The target is a nuclear transport factor 2 family protein from Sphingomonadales, possibly a single domain of it. Its binding site combines an acidic helix, a patch of aromatic side chains and several neighbouring loops.

Target sequence: MEKAAAETLFRAALEALKRGDTRPWVEMFADDGVMEFPFGLPGYPPAVEGKARIADYLDDYPDNLAISKIRELVFHHAGDTMIVEFSIEGTAVATGRPYNQAYVSVIYFAGDQIRRYRDYWNPVTAIEALGGVDALVHFGKSGTHGA

The binder is a 126-residue nanobody, starting from: EVQLVESGGGLVQAGDSLRLSCTASGRTDSIFTVAWFRQAPGKEREFVSVILTASGGTDYADSVRGRFSISADSAKNTVYLQMNSLKPEDTAVYYCAVGLSHFGLAPRYPKGYRHWGQGTQVTVSS

Predicted complex (target, then binder):
Amino acid sequence: MEKAAAETLFRAALEALKRGDTRPWVEMFADDGVMEFPFGLPGYPPAVEGKARIADYLDDYPDNLAISKIRELVFHHAGDTMIVEFSIEGTAVATGRPYNQAYVSVIYFAGDQIRRYRDYWNPVTAIEALGGVDALVHFGKSGTHGA
Amino acid sequence: EVQLVESGGGLVQAGDSLRLSCTASGRTDSIFTVAWFRQAPGKEREFVSVILTASGGTDYADSVRGRFSISADSAKNTVYLQMNSLKPEDTAVYYCAVGLSHFGLAPRYPKGYRHWGQGTQVTVSS
Repeated sequence: MEKAAAETLFRAALEALKRGDTRPWVEMFADDGVMEFPFGLPGYPPAVEGKARIADYLDDYPDNLAISKIRELVFHHAGDTMIVEFSIEGTAVATGRPYNQAYVSVIYFAGDQIRRYRDYWNPVTAIEALGGVDALVHFGKSGTHGA
Repeated sequence: EVQLVESGGGLVQAGDSLRLSCTASGRTDSIFTVAWFRQAPGKEREFVSVILTASGGTDYADSVRGRFSISADSAKNTVYLQMNSLKPEDTAVYYCAVGLSHFGLAPRYPKGYRHWGQGTQVTVSS
């Protein structure tokens, strides 16, 4: 994909997500595209594989995160890889706690579609927004809880 | 699109056991979290238990820990809540809920769940 076109699509998809419209985000992915969460919380899956599963993953996302501002988009390109640094200000709807998150998104294109999206974010920020570290103490790898 | 059906509620005596089921249909391989909540008359919906589908990790409200057990049968797309040593205070409508997104999800908070079953009544007489 042409670099300026990729940047325009990402900006539009992120603004749509802020409005609660997940369709532009989903439509960037190839049918077999993958979202990955390298800093994902303990006990949660490290990836969502396939456009249909990504659509389901995002289906309730706007009900869980109220984005109020999108800040500091900086784009870097290396061949078919686009790296986006950006931040948001928002609220975790379930808890009412702030969610002011910084992102590095490493995006691998195949032609005009995203083949792989590595979604790096600060897990401490996510833990605080979800109710603090006590919310995670009972979740972990299979068979380690409830000792 | 996910649809949930609870079953297994009923009227029992204090000290009895009961097993609730939550059966999912639709896009069930997109489910990351399955939780049970309950709502007694005049009270807010409260957390009971949760299971994470990826790890099998579980958690419980303090009021039910040691008495209730959550488990999953992925072949049947069904999550169970085994409720032992039931007390009159356990009387409530029990709801299952599923989360499809793990961002922003707070397993103990009902607002974190979009997809809910219809509820099943559990009544524990003294």

Residues are numbered sequentially along each chain, not by an antibody scheme. Every structure and outcome here is computed, not measured.

## Mutant 1: CDR2 and CDR3

Problem: Nanobody Ala54 touches target Pro45, His102 lies against target Phe37, Tyr44 and Tyr57, and Tyr109 against target Ala94 and Thr95. Arg114 forms salt bridges with target Asp59 and Asp63. Should we worry about A54F+H102P+Y109G+R114K?

Solution: Yes, binding is predicted to worsen. The pose shifts, and although Phe54 reaches more of the target, Pro102 keeps only Tyr57, Gly109 has no steady partner and Lys114 bridges only to Asp63. Losing two rings from CDR3 may be the main cost.

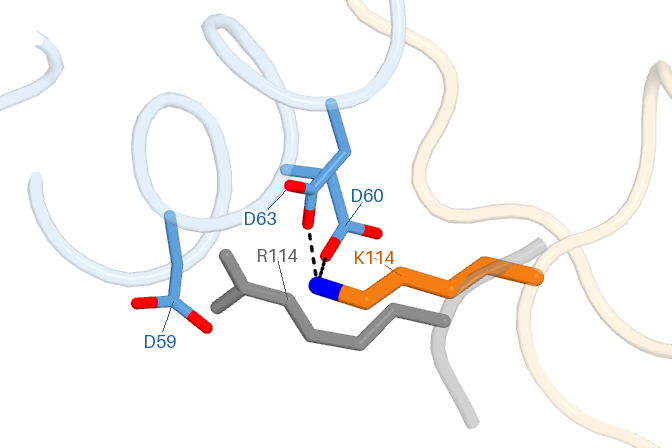
R114K beside target Asp59, Asp60 and Asp63, with the old side chain gray, the new one orange and the target blue. Each close-up shows one of several predicted models, with close polar atoms joined by dashes; the text goes by what most predictions agree on, which may be fewer bonds.

## Mutant 2: positions 58 and 103

Problem: Thr58 only grazes the target, while Phe103 rests against target Tyr61, Leu65 and Tyr99. Does T58H+F103Y gain or lose affinity?

Solution: Neither, by prediction, so the starting design stays. His58 meets target Ser142 and Tyr103 hydrogen-bonds to target Asp119, but two backbone bonds to target Asp60 disappear. Gains and losses may cancel.

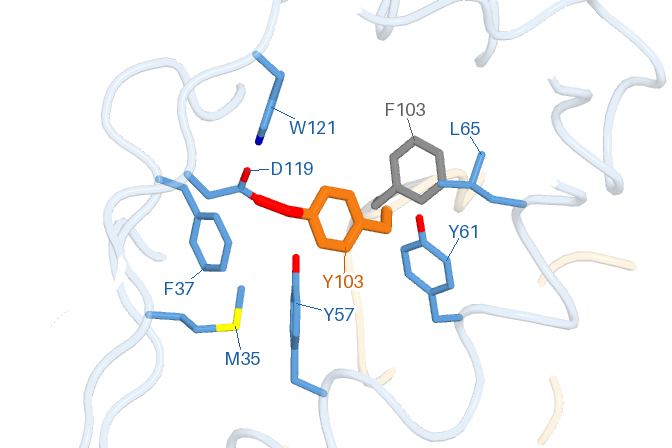
F103Y among target Tyr57, Tyr61, Leu65 and Asp119.

## Mutant 3: all three loops

Problem: Asp29 pairs with target Arg53, and Phe32 covers target Pro45, Val48 and Tyr57. The nanobody's Asp59 hydrogen-bonds to target His138, and Leu100 leans on target Asp56. Would D29Y+F32L+D59K+L100F change binding?

Solution: Yes, it is predicted to be far weaker. No reliable pose emerges, so contacts cannot tell us which mutation is responsible.

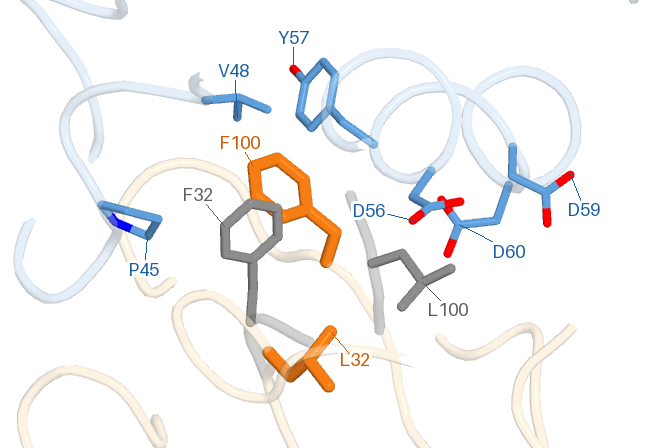
L100F and F32L, overlaid on the running best's pose, near target Pro45, Asp56 and Tyr57.

## Mutant 4: position 30

Problem: Ser30, in CDR1, hydrogen-bonds to target Asp56. Is S30K a risk?

Solution: Yes, predicted binding falls sharply. Lysine still touches Asp56 but loses the bond, and neighbouring Arg27 stops packing there. Despite the complementary charge, a long side chain seems ill suited to this spot.

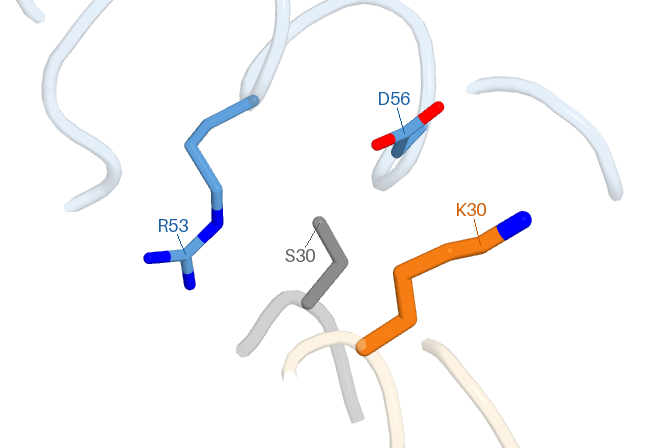
S30K near target Arg53 and Asp56.

## Mutant 5: position 55

Problem: Ser55, in CDR2, hydrogen-bonds to the backbone of target Gly43 and, through its own backbone, to target Ser142. Does S55V raise or lower affinity?

Solution: It lowers predicted affinity. Valine still touches Gly43, but both bonds vanish. Serine's hydroxyl probably helps hold this loop in place.

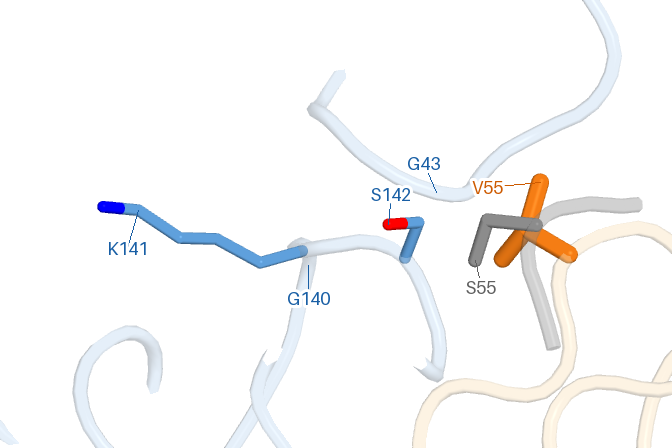
S55V near target Gly43 and Ser142.

## Mutant 6: positions 52 and 59

Problem: Leu52 sits against target Gly43, Tyr44 and Phe139, and nanobody Asp59 bonds to target His138. Would L52D+D59N bind any differently?

Solution: Yes, far more weakly in the model. Asn59 bonds instead to the backbone of target Asp134 and Leu136, while Asp52 loses both aromatic partners. A charge on this nonpolar patch is a plausible culprit.

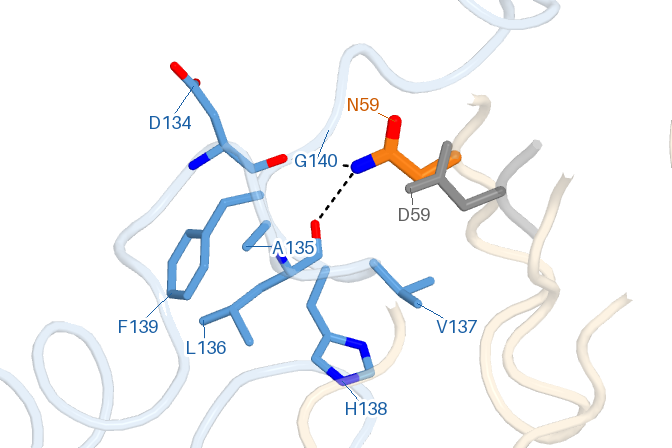
D59N near target Asp134, Leu136 and His138.

## Mutant 7: CDR1 and CDR3

Problem: Phe32 and His102 both touch target Tyr57, Gly112 brushes target Asn64 and Ala94, and Arg114 pairs with target Asp59 and Asp63. Could F32I+H102F+G112A+R114K damage binding?

Solution: No, binding is predicted to improve, and this becomes the running best. Ile32 contacts target Tyr44, Pro45 and Tyr57, while Phe102 nestles among target Tyr44, Tyr57 and Trp121. Ala112 remains peripheral and Lys114 keeps the Asp63 bridge. Better nonpolar packing may explain the gain, though no mutation is tested alone.

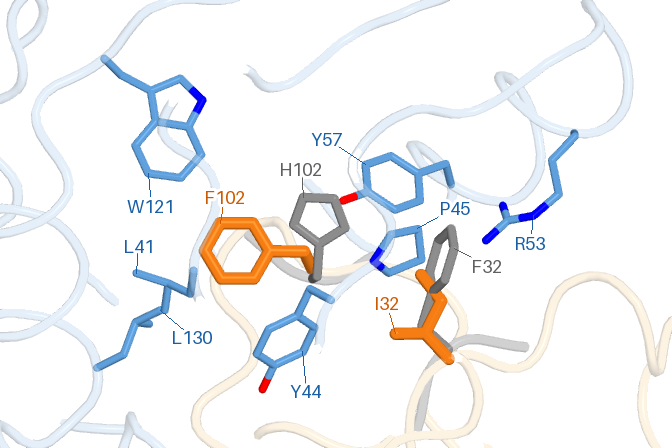
H102F and F32I among target Tyr44, Pro45, Tyr57 and Trp121.

## Mutant 8: position 32

Problem: Ile32 now rests on target Tyr44, Pro45 and Tyr57. Does I32E gain or lose affinity?

Solution: It loses a great deal of predicted affinity and has no convincing pose. Burying a carboxylate against these rings would probably cost it water without supplying a countercharge.

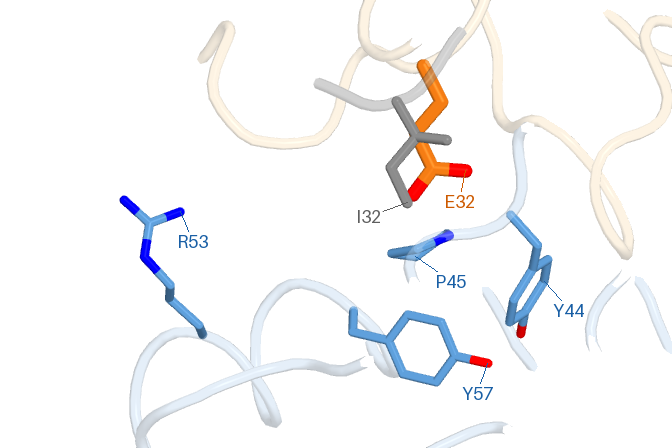
I32E near target Tyr44, Pro45 and Tyr57.

## Mutant 9: positions 29 and 114

Problem: Asp29 now only skims target Arg53, while Lys114 pairs with target Asp63. Would D29A+K114E alter binding?

Solution: Yes, the model has it much weaker. Ala29 stays marginal, but Glu114 gives up the salt bridge and lands near target Asp60. Repulsion between like charges is the likely problem.

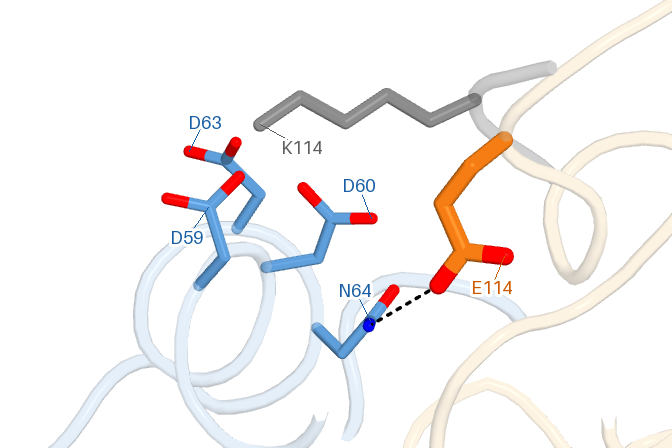
K114E near target Asp59, Asp60, Asp63 and Asn64.

## Mutant 10: positions 52 and 100

Problem: Leu52 contacts target Gly43, Tyr44 and Val137, and Leu100 lightly touches the acidic helix. Is L52A+L100M cause for concern?

Solution: Yes, binding is expected to weaken. Both new residues make only glancing contact, and Ser55 loses its bond to target Gly43. Alanine is probably too small to fill leucine's place.

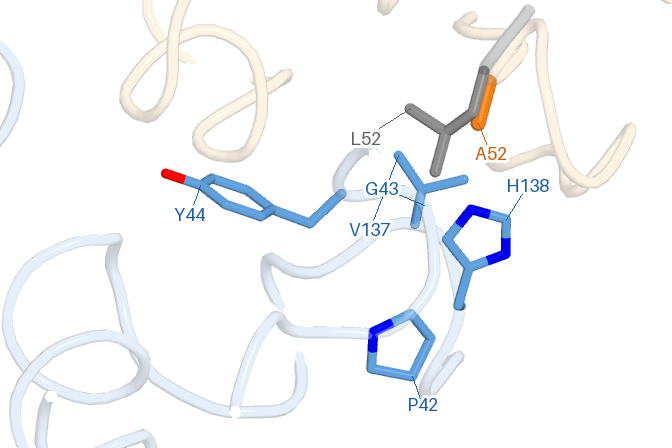
L52A near target Gly43, Tyr44 and Val137.

## Mutant 11: two sites in each of two loops

Problem: Arg27 and Ser30 both grip target Asp56. Phe103 contacts target Phe37, Tyr57, Leu58 and Tyr61, and Pro107 meets target Ala135 and Val137. Which way does R27P+S30G+F103Y+P107R move affinity?

Solution: Steeply down, by prediction. The pose shifts, with Tyr103 against target Tyr61, Asn64 and Leu65, and Arg107 against target Phe139. Pro27 and Gly30 have no steady partners, so releasing Asp56 may be the main loss.

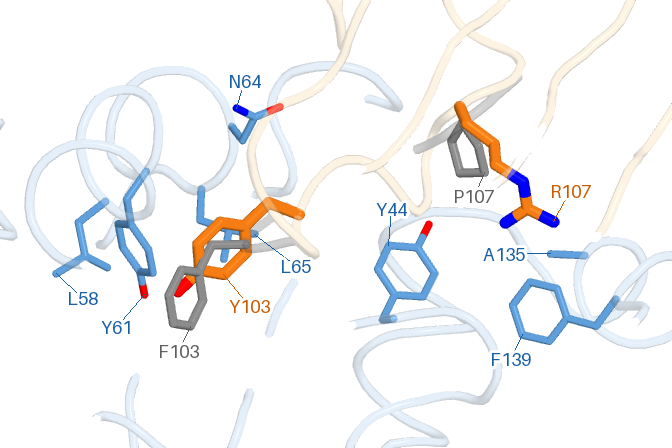
F103Y and P107R near target Tyr61, Asn64, Leu65 and Phe139.

## Mutant 12: positions 30 and 102

Problem: Ser30 bonds to target Asp56, and Phe102 sits among target Tyr44, Tyr57 and Trp121. Would S30Q+F102I make a difference?

Solution: Yes, computed binding is far weaker. Gln30 touches Asp56 without bonding, and Ile102 loses Tyr44. Either could hurt, though S30K suggests that losing this serine can be enough.

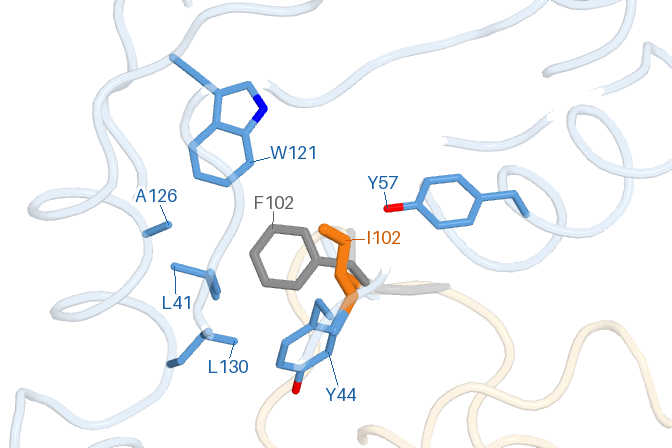
F102I among target Tyr44, Tyr57 and Trp121.

## Mutant 13: position 107

Problem: Pro107, in CDR3, lies against target Ala135 and Val137. Should P107S worry us?

Solution: No, it improves predicted binding and joins the running best. Ser107 makes no lasting contact, but the pose shifts: Ser101 bonds to target Asp60, and Phe103 gains target Asn64 and Leu130, while some CDR2 packing is lost. Perhaps removing the rigid proline lets CDR3 settle better.

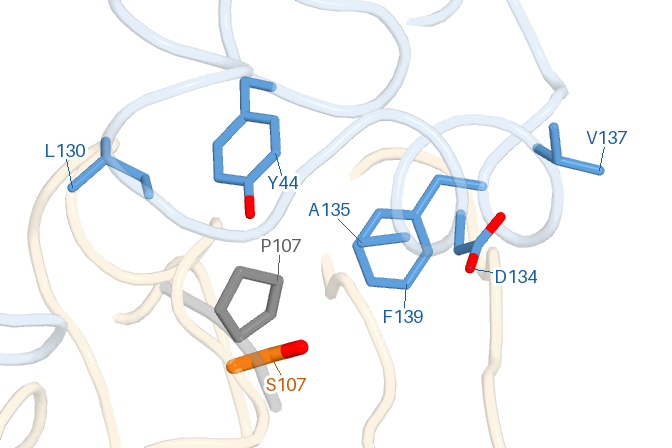
P107S near target Ala135 and Val137.

## Mutant 14: positions 52 and 115

Problem: Leu52 rests on target Gly43 and Tyr44, while His115 just brushes target Asp59. Does L52D+H115K gain or lose affinity?

Solution: Predicted affinity drops heavily. Asp52 keeps only Gly43, and Lys115 finds no stable partner. As in mutant 6, aspartate seems a poor substitute for this leucine, although it again comes with a second mutation.

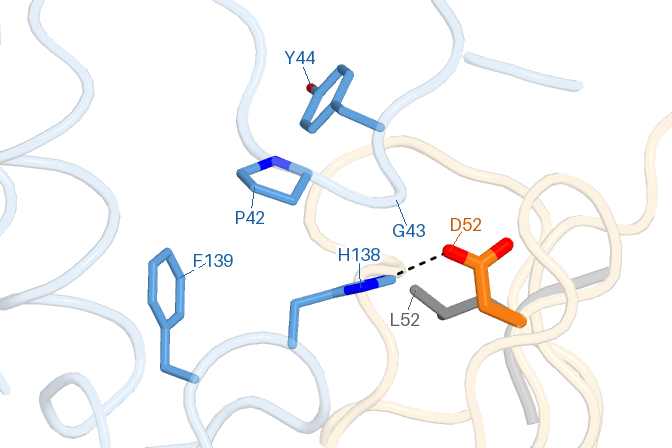
L52D near target Gly43 and Tyr44.

## Mutant 15: positions 54 and 101

Problem: Ala54 now only grazes target Gly43, while Ser101 touches target Tyr57 and bonds to target Asp60. Would A54S+S101D bind differently?

Solution: Yes, more strongly by prediction, and both mutations are kept. In a shifted pose, Ser54 meets target Pro45, while Asp101 hydrogen-bonds to target Asn64 and the backbone of target Tyr61. These bonds may let an acid fit beside an acidic helix, but the two mutations' effects cannot be separated.

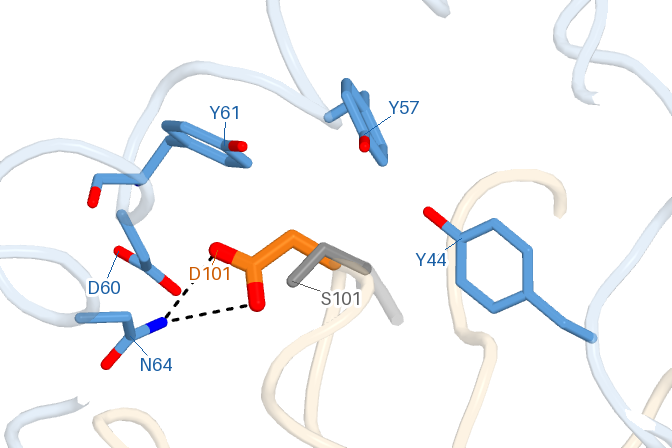
S101D near target Tyr57, Asp60, Tyr61 and Asn64.

## What this target wants

The best design carries F32I+A54S+S101D+H102F+P107S+G112A+R114K. It has a confidently modelled interface and is predicted to bind far better than the start.

Final sequence: EVQLVESGGGLVQAGDSLRLSCTASGRTDSIITVAWFRQAPGKEREFVSVILTSSGGTDYADSVRGRFSISADSAKNTVYLQMNSLKPEDTAVYYCAVGLDFFGLASRYPKAYKHWGQGTQVTVSS

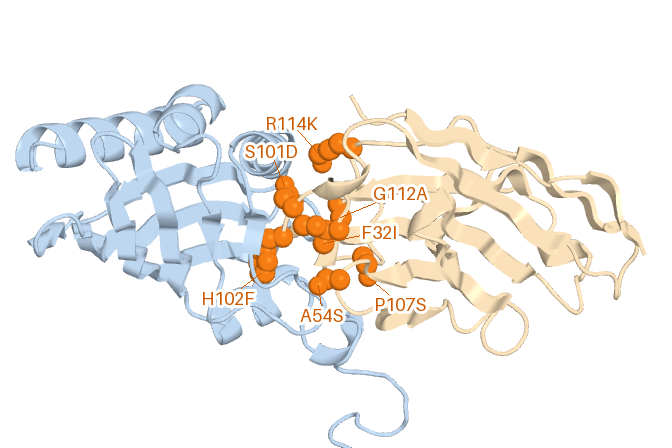
The final complex, with the target pale blue, the nanobody pale orange and side chains that differ from the start as orange spheres.

The predictions favor a nonpolar centre: nanobody Ile32 against target Tyr44, Pro45 and Tyr57, Leu52 against target Gly43 and Val137, Phe102 beside target Tyr44 and Trp121, and Phe103 beside target Tyr61 and Leu65.

Around that centre, they favor short hydrogen-bonding side chains at nanobody positions 30, 55 and 101, with the Ser30 bond to target Asp56 looking especially important. Positive charges at 27 and 114 complement the acidic helix, and serine does better than proline at 107.

They argue against acids at 32, 52 or 114, long side chains at 30, valine at 55, a small residue at 52 and losing the ring at 102. The evidence is clearest at 30, 32, 55 and 107, where mutations are tested alone.